# A nanobody against a Leptospira DUF736 protein

The surface this nanobody covers on its target, a DUF736 domain-containing protein from Leptospira, is made of strands and neighbouring loops. The strands mix hydrophobic side chains with polar and charged ones, while the loops contribute acids and amides. Every structure and binding outcome here is a computed prediction, with no experimental measurement behind it.

Target sequence: MSKLGYMSAEKTDKNGKRFFDLEINLPFCVKMKFFVTENGQKHSPDGKHSSPDFYVYYATNRVGAIWKKISKNSQEFLSAEIVAPSFPDGKLKFALFLNKEDQDTYNVIVSTQRERGDEVTEEVPY

Starting nanobody: EVQLVESGGGLVQPGGSLRLSCAASGFTISYRPMAWYRQAPGKGRELVAGIFPLGSTIYADSVKGRFTISRDNAKNTLYLQMNSLRPEDTAVYYCAANRRPGSRLSPDDAYWGQGTLVTVSS

Predicted complex (target, then binder):
Amino acid sequence: MSKLGYMSAEKTDKNGKRFFDLEINLPFCVKMKFFVTENGQKHSPDGKHSSPDFYVYYATNRVGAIWKKISKNSQEFLSAEIVAPSFPDGKLKFALFLNKEDQDTYNVIVSTQRERGDEVTEEVPY
Amino acid sequence: EVQLVESGGGLVQPGGSLRLSCAASGFTISYRPMAWYRQAPGKGRELVAGIFPLGSTIYADSVKGRFTISRDNAKNTLYLQMNSLRPEDTAVYYCAANRRPGSRLSPDDAYWGQGTLVTVSS
Repeated sequence: MSKLGYMSAEKTDKNGKRFFDLEINLPFCVKMKFFVTENGQKHSPDGKHSSPDFYVYYATNRVGAIWKKISKNSQEFLSAEIVAPSFPDGKLKFALFLNKEDQDTYNVIVSTQRERGDEVTEEVPY
Repeated sequence: EVQLVESGGGLVQPGGSLRLSCAASGFTISYRPMAWYRQAPGKGRELVAGIFPLGSTIYADSVKGRFTISRDNAKNTLYLQMNSLRPEDTAVYYCAANRRPGSRLSPDDAYWGQGTLVTVSS
């Protein structure tokens, strides 16, 4: 697995709305910058358990989603996907793991060997 | 000085409810995995419920749907709401917190409370 970006600590805009900066640095590509917002509707009476915990935006367009997951080794992580027409199934899939050193940011990890899912059985590289 | 102090245990009839509290001092709980464990007499200590920095939770199969773990970061306190209690829930309940911030629940590298006894008996 390779670290190919990061997600910032939570920030607040001038209107009090909470967000995160997300940066993805694929080899031979310009840095891709997005922002991430929490899905406030997930736990409402109208929400569904399967709905995303976060949405990913490029400018005003929703381009992806993020789900909270817990590995078999009792490790919390985020499973994410964004629209990427040149990738299999039109999606770039990646995981976010808390940076142990700063405890506020996340490392973007792209797996080349396994689909992301409900189980993470390998050691996290960070 | 780091301290975890459990409270809220006691004797309760089957079908009853209890709310356990774990007050933490000497560190901030919000960036750490935290969990409740229990140990019945003559048995090993088992995970009951865990809560992670982003709010994800896990539960032992035996307590799913009956127990709810939560925390109040402002009060630096972890909770376990126990409903529909059964005699097999009788145990000493322990609060645990990772010694270090992180995303992996690590009982081998944790602070532990002294425990609070829950007895479910008619």

Residues are numbered sequentially along each chain, without an antibody numbering scheme. At the start, the binder's CDR2 loop lies across target Lys68, Ile70, Glu76, Leu78 and Tyr106, while CDR3 runs beside target Asn73 through Glu76 and reaches Gln103. Each design makes one substitution in the parent sequence, meaning the best so far, and is compared with it.

## The CDR3 loop

Would the binder bind better or worse after Leu105Ser?

Prediction: Far worse. In the parent sequence, binder Leu105 forms a backbone-to-backbone hydrogen bond with target Ser74. With serine, the nanobody cannot be placed reliably on the target. Serine has the same backbone groups, so that bond alone does not explain the loss; the leucine side chain may help hold the loop in shape.

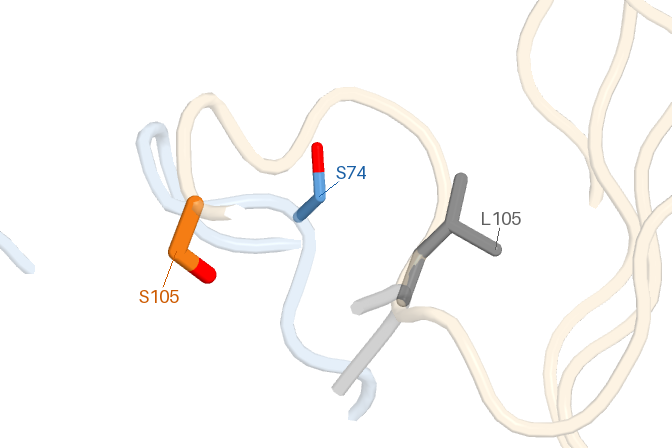
Leu105Ser is laid onto the parent's pose near target Ser74, with the old side chain in gray, the new one in orange and the target in blue. The close-ups each come from a single predicted structure, whose polar contacts are dashed; the text counts only contacts that most of the models share.

How does predicted affinity change with Arg104Tyr?

Prediction: It falls. Binder Arg104 rests against target Gln75 and hydrogen bonds to the backbone of target Asn73. Tyrosine stays against Gln75 and hydrogen bonds to it, but gives up the link to Asn73. The long, flexible arginine seems better suited to reaching that target loop than a rigid ring.

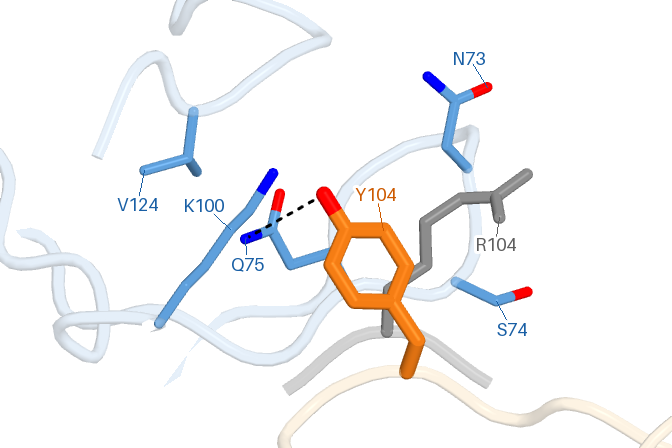
Arg104Tyr is shown with target Asn73, Ser74 and Gln75.

What is the expected affinity change for the Pro101Asn design?

Prediction: An increase. Proline and asparagine both lie against target Gln103, and binder Ser103 loses its hydrogen bond to target Gln75, so the contacts do not account for the gain. Removing the proline ring may let CDR3 settle more comfortably. Asn101 is carried forward in the parent sequence.

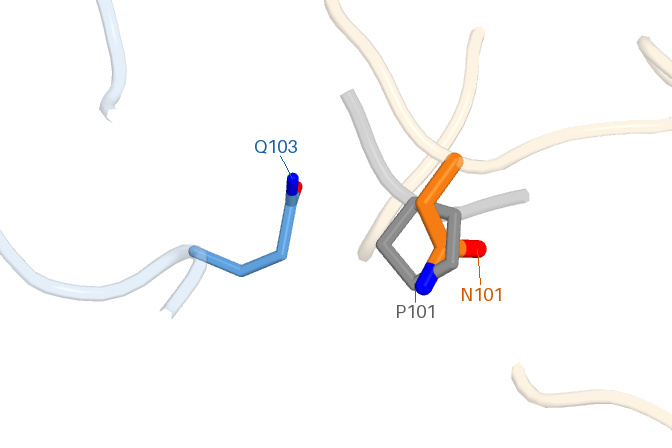
Pro101Asn is shown beside target Gln103.

## CDR1 and the middle of CDR2

Weaker or stronger: the binder with Thr28Ala?

Prediction: Neither, it should be similar. Binder position 28, in CDR1, makes no lasting contact with the target as either threonine or alanine. Trimming the side chain therefore appears to take nothing from the interface. The parent sequence keeps Thr28.

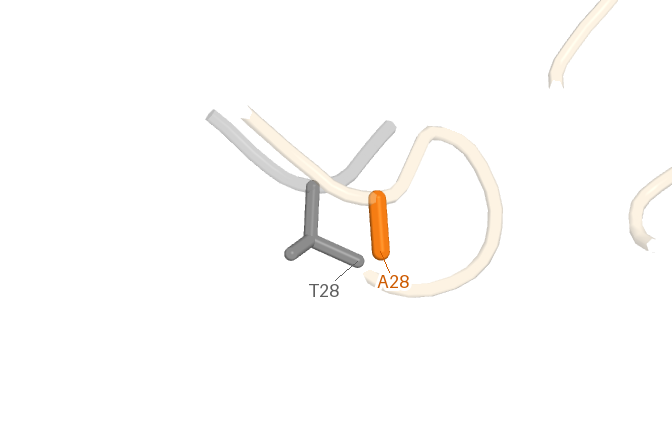
Thr28Ala is shown with no target residue close enough to draw.

Is binding likely to be better or worse after Gly55Leu?

Prediction: Worse. Binder Gly55 only grazes target Glu76, and leucine does no more. A hydrogen bond appears between binder Tyr31 and target Asp104, so the contacts offer no clear cause for the decline. Glycine can adopt backbone angles that strain other residues, and CDR2 may need that freedom here.

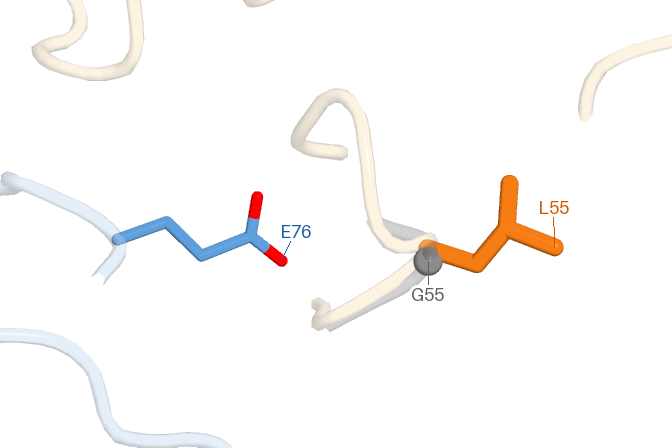
Gly55Leu is shown beside target Glu76.

## Around target Ser74 and Glu76

What happens to predicted affinity with Ser103Tyr?

Prediction: It drops. Binder Ser103 sits against target Glu76 and hydrogen bonds to its backbone through both main chain and hydroxyl. Tyrosine keeps the main-chain bond and the packing, and also reaches target Leu98, while binder Asn101 gains a hydrogen bond to target Gln103. The hydroxyl's bond to Glu76 is lost, however, which suggests that a short polar side chain is worth more here than added surface.

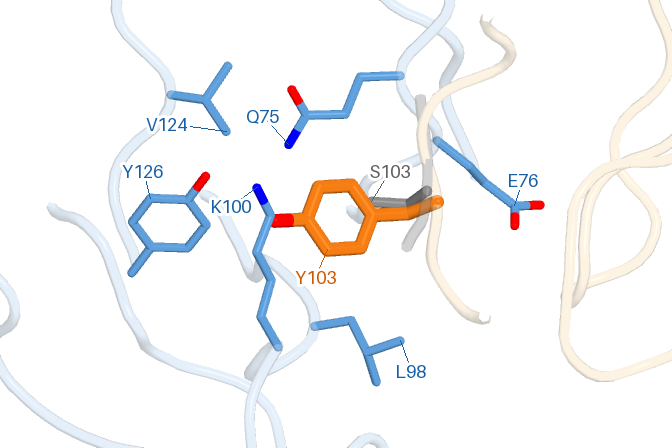
Ser103Tyr is shown with target Gln75, Glu76, Leu98 and Lys100.

What affinity change is expected for the Phe52Leu design?

Prediction: A large decrease. The ring of binder Phe52 lies against target Ile70, Ser74 and Glu76, and the leucine design yields no trustworthy bound arrangement. Leucine is also hydrophobic, so the size and flat face of the ring probably matter in covering these strand residues.

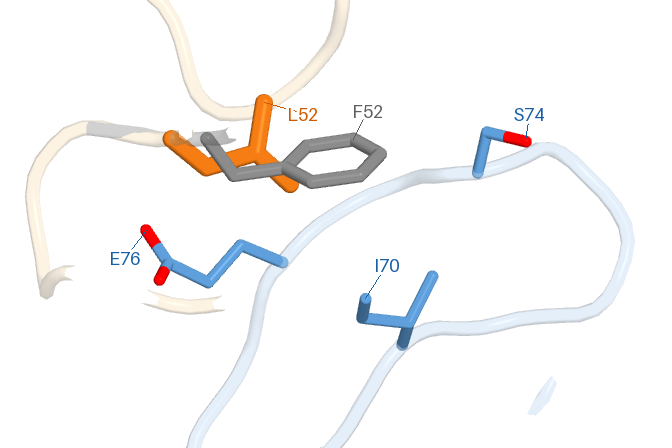
Phe52Leu is shown with target Ile70, Ser74 and Glu76.

Is the binder with Leu105Thr weaker or stronger?

Prediction: Much weaker. The parent's backbone bond from binder Leu105 to target Ser74 gives way to a complex too uncertain to interpret. Threonine is bulkier than serine, yet it too fares badly. Both are small and polar, which points to a need for leucine's larger nonpolar side chain, although the target contacts do not show why.

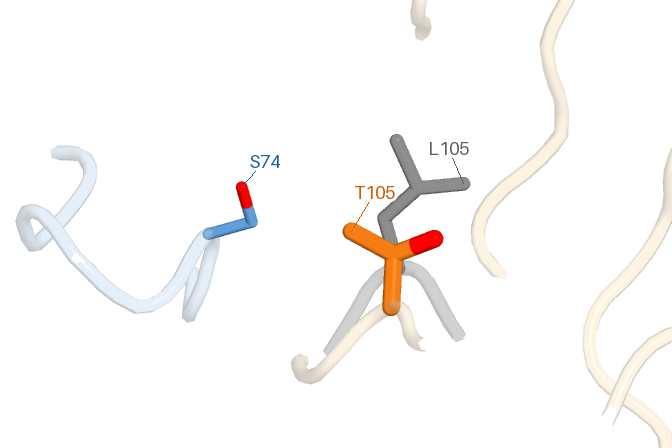
Leu105Thr is shown near target Ser74.

Would Ser56Asn make the binder bind better or worse?

Prediction: Worse, apparently. Binder Ser56 touches target Ile70 and Glu76, and hydrogen bonds to Glu76 through both backbone and side chain. Asparagine preserves all of this and adds contact with target Lys68, while binder Asn101 gains a hydrogen bond to target Gln103. The contacts leave the decline unexplained; perhaps the compact hydroxyl meets the glutamate with better geometry than the amide.

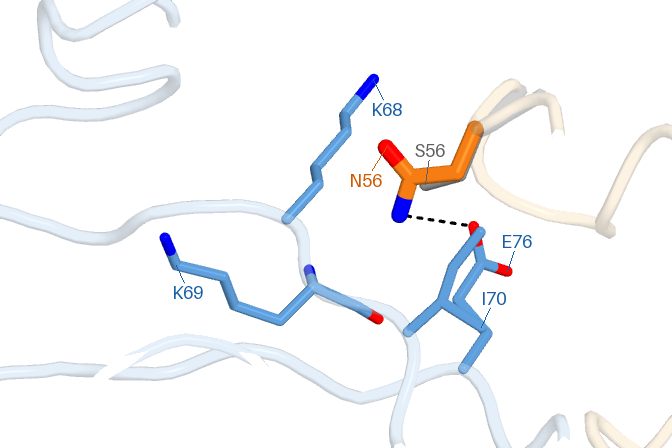
Ser56Asn is shown with target Lys68, Lys69, Ile70 and Glu76.

How does predicted affinity respond to Leu54Tyr?

Prediction: It falls sharply. Binder Leu54 nestles among target Lys68, Glu76, Leu78 and Tyr106, with its backbone hydrogen bonded to Lys68 and Glu76. With tyrosine, no dependable binding position emerges. The longer, rigid side chain probably fits poorly in this space and may displace the backbone as well.

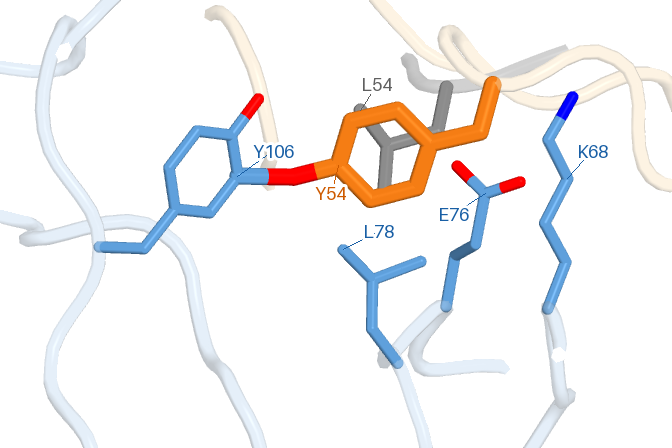
Leu54Tyr is shown with target Lys68, Glu76, Leu78 and Tyr106.

## Where CDR2 neighbours CDR1

What is the expected affinity change for the Pro53Lys design?

Prediction: An increase. Binder Pro53 only brushes target Glu76. Lysine makes a backbone hydrogen bond to Glu76, lies along target Leu98 and forms a salt bridge with target Asp104. This fits its chemistry: it has the backbone NH that proline lacks, a long aliphatic stem and a positive tip.

Elsewhere, binder Tyr31 now touches and hydrogen bonds to target Glu10, and binder Ser103 regains its bond to target Gln75. Binder Leu54, Asn101 and Ser103 lose their packing against target Lys68, Gln103 and Glu76, respectively. With so much shifting, no single contact can take the credit. Lys53 joins Asn101 in the parent sequence.

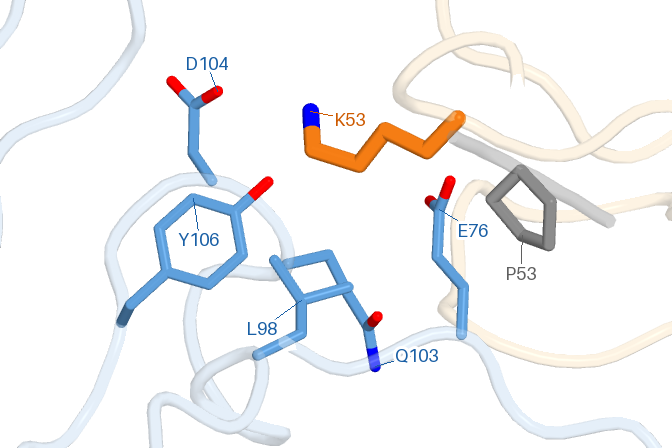
Pro53Lys is shown with target Glu76, Leu98, Asp104 and Tyr106.

Weaker or stronger: the binder with Tyr31Arg?

Prediction: Stronger. Binder position 31 trades the tyrosine's contacts with target Glu10 for a salt bridge to target Asp104. Binder Lys53 gives up its own bridge to Asp104 and hydrogen bonds to target Tyr106, while the backbone of binder Gly55 gains a bond to target Glu76. A plausible reading is that arginine takes over the acidic loop and frees lysine to engage the strand. Arg31 is carried forward with Lys53 and Asn101.

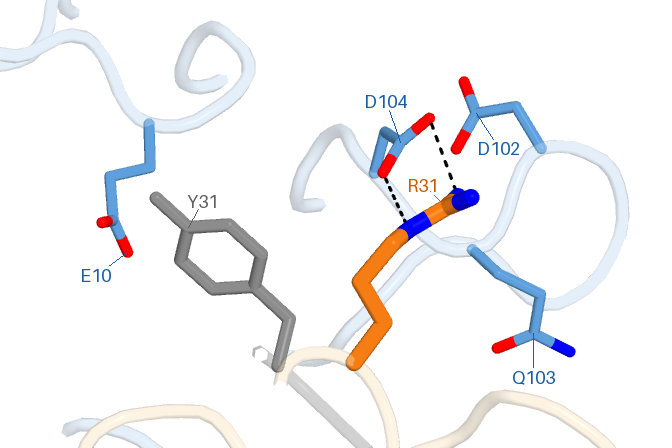
Tyr31Arg is shown with target Glu10, Asp102, Gln103 and Asp104.

## Around target Leu98 and Tyr106

Would the binder bind better or worse after Ser103Thr?

Prediction: Worse. In the current parent sequence, binder Ser103 hydrogen bonds to target Gln75, pairs its backbone with that of Glu76 and touches Leu98. Threonine keeps the backbone pairing and the Leu98 contact, but presses against Glu76 and bonds to its backbone in place of Gln75. Binder Arg104 also loses a hydrogen bond to Gln75. Even an added methyl group seems enough to disturb this polar network.

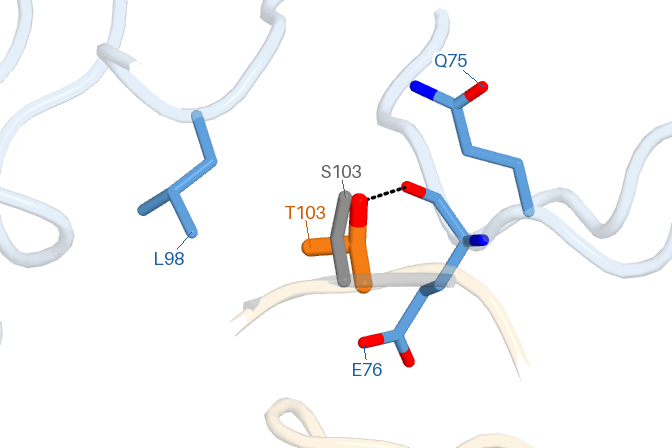
Ser103Thr is shown with target Gln75, Glu76 and Leu98.

What change in predicted affinity results from Leu54Arg?

Prediction: A steep fall. Binder Leu54 now fits against target Glu76, Leu78 and Tyr106, with backbone hydrogen bonds to Arg18, Lys68 and Glu76. The arginine design has no convincing placement on the target. It would presumably put a positive charge into a partly hydrophobic site near target Arg18 and Lys68. Together with the tyrosine result, this suggests that the site rejects larger, more polar side chains.

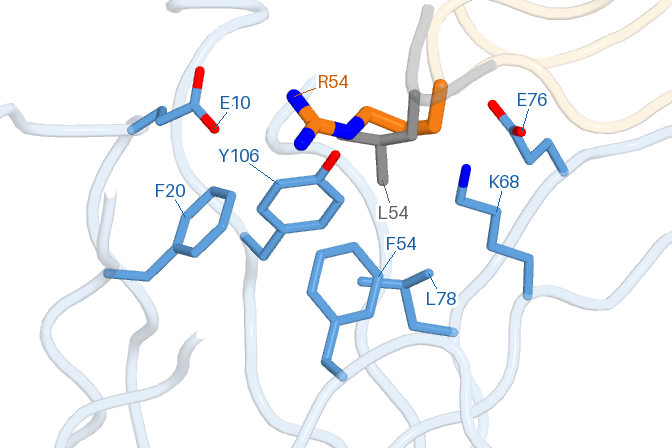
Leu54Arg is shown with target Phe20, Lys68, Glu76, Leu78 and Tyr106.

What affinity change is expected for Ser103Tyr now that the parent sequence carries Arg31 and Lys53?

Prediction: A decrease, as before. Tyrosine leans on target Gln75, Leu98 and Lys100, but loses the serine's hydrogen bond to Gln75 and its backbone pairing with Glu76. Binder Arg104 gains contact with target Asn73, and binder Lys53 switches from target Tyr106 back to Asp104. Again, extra packing does not appear to repay the lost hydrogen bonding.

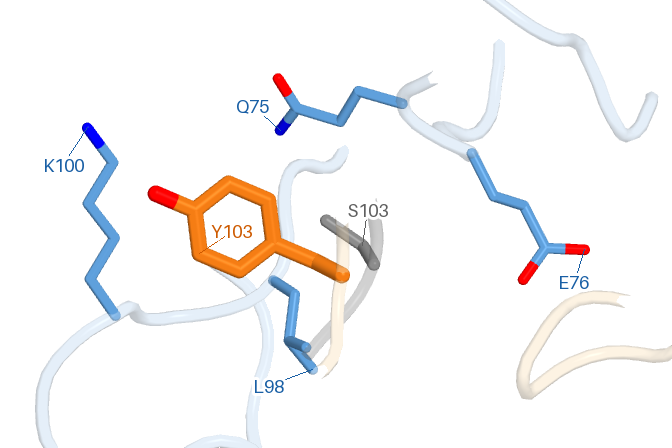
Ser103Tyr is shown with target Gln75, Glu76, Leu98 and Lys100.

Is the binder with Ser103His weaker or stronger?

Prediction: Much weaker. Histidine retains the backbone pairing with target Glu76 and rests on Gln75 and Leu98, but lacks the serine's hydrogen bond to Gln75. Binder Lys53 again leaves target Tyr106 for Asp104. The direction fits a site that prefers a small residue, though these contacts do not explain why the loss is so large.

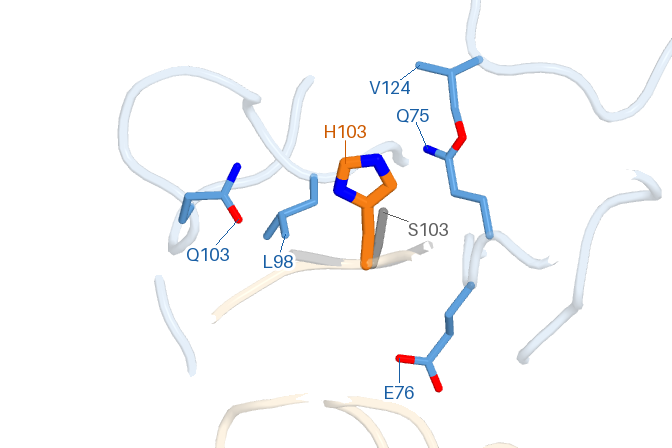
Ser103His is shown with target Gln75, Glu76, Leu98 and Gln103.

Is binding likely to be better or worse after Lys53Ile?

Prediction: Worse. Isoleucine keeps the backbone bond to target Glu76 and the contact with target Leu98, but its side chain cannot hydrogen bond to Tyr106. Binder Leu54 regains packing against target Lys68 while losing its backbone bond to Arg18, and binder Ser103 loses its bond to target Gln75. Lysine thus seems to offer more than a backbone NH and a nonpolar stem, probably through its reach and charged tip.

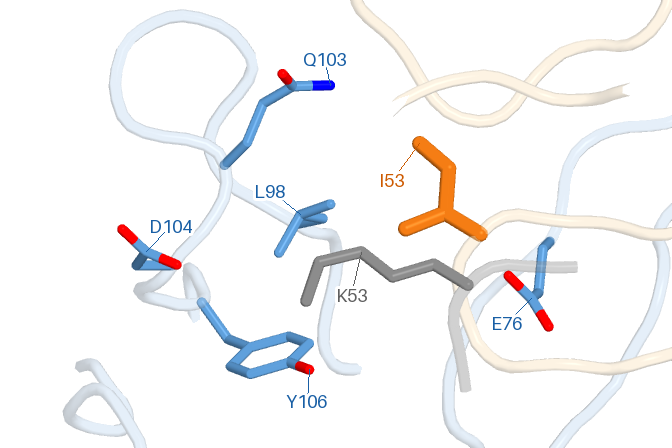
Lys53Ile is shown with target Glu76, Leu98, Asp104 and Tyr106.

## The whole interface

The best design of the series combines Tyr31Arg, Pro53Lys and Pro101Asn. It is predicted to bind far better than the starting nanobody, and its interface is modelled with confidence.

Final nanobody: EVQLVESGGGLVQPGGSLRLSCAASGFTISRRPMAWYRQAPGKGRELVAGIFKLGSTIYADSVKGRFTISRDNAKNTLYLQMNSLRPEDTAVYYCAANRRNGSRLSPDDAYWGQGTLVTVSS

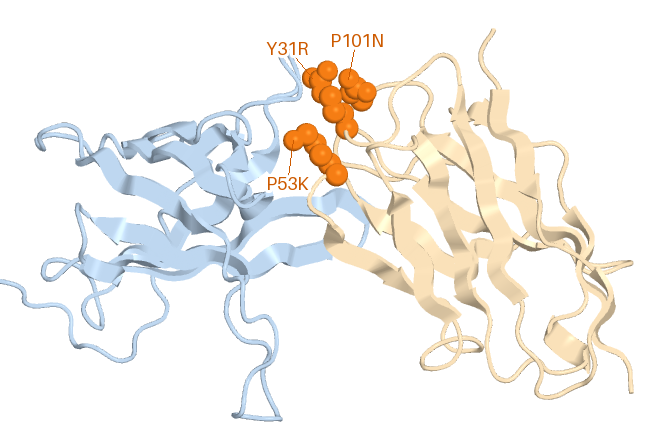
The final complex is shown with the target in pale blue, the binder in pale orange and the side chains that differ from the start as orange spheres.

The predictions favor a binder that holds target Glu76 with both CDR2 and CDR3, largely through backbone hydrogen bonds. In CDR2, they favor an aromatic Phe52 against target Ile70 and an aliphatic Leu54 against target Leu78 and Tyr106, followed by the small Gly55 and Ser56. In CDR3, they favor a small hydroxyl at Ser103, a long Arg104 reaching target Asn73 and Gln75, and a hydrophobic Leu105, with asparagine preferred to proline at position 101. Positive side chains are favored at binder positions 31 and 53, where they can reach target Asp104 and Tyr106.

The substitutions to avoid, by these predictions, are those that remove the ring at binder position 52, put a large polar or charged residue at 54, or leave a small polar one at 105. Enlarging positions 55, 56 or 103 is also disfavored, even when the larger side chain touches more of the target.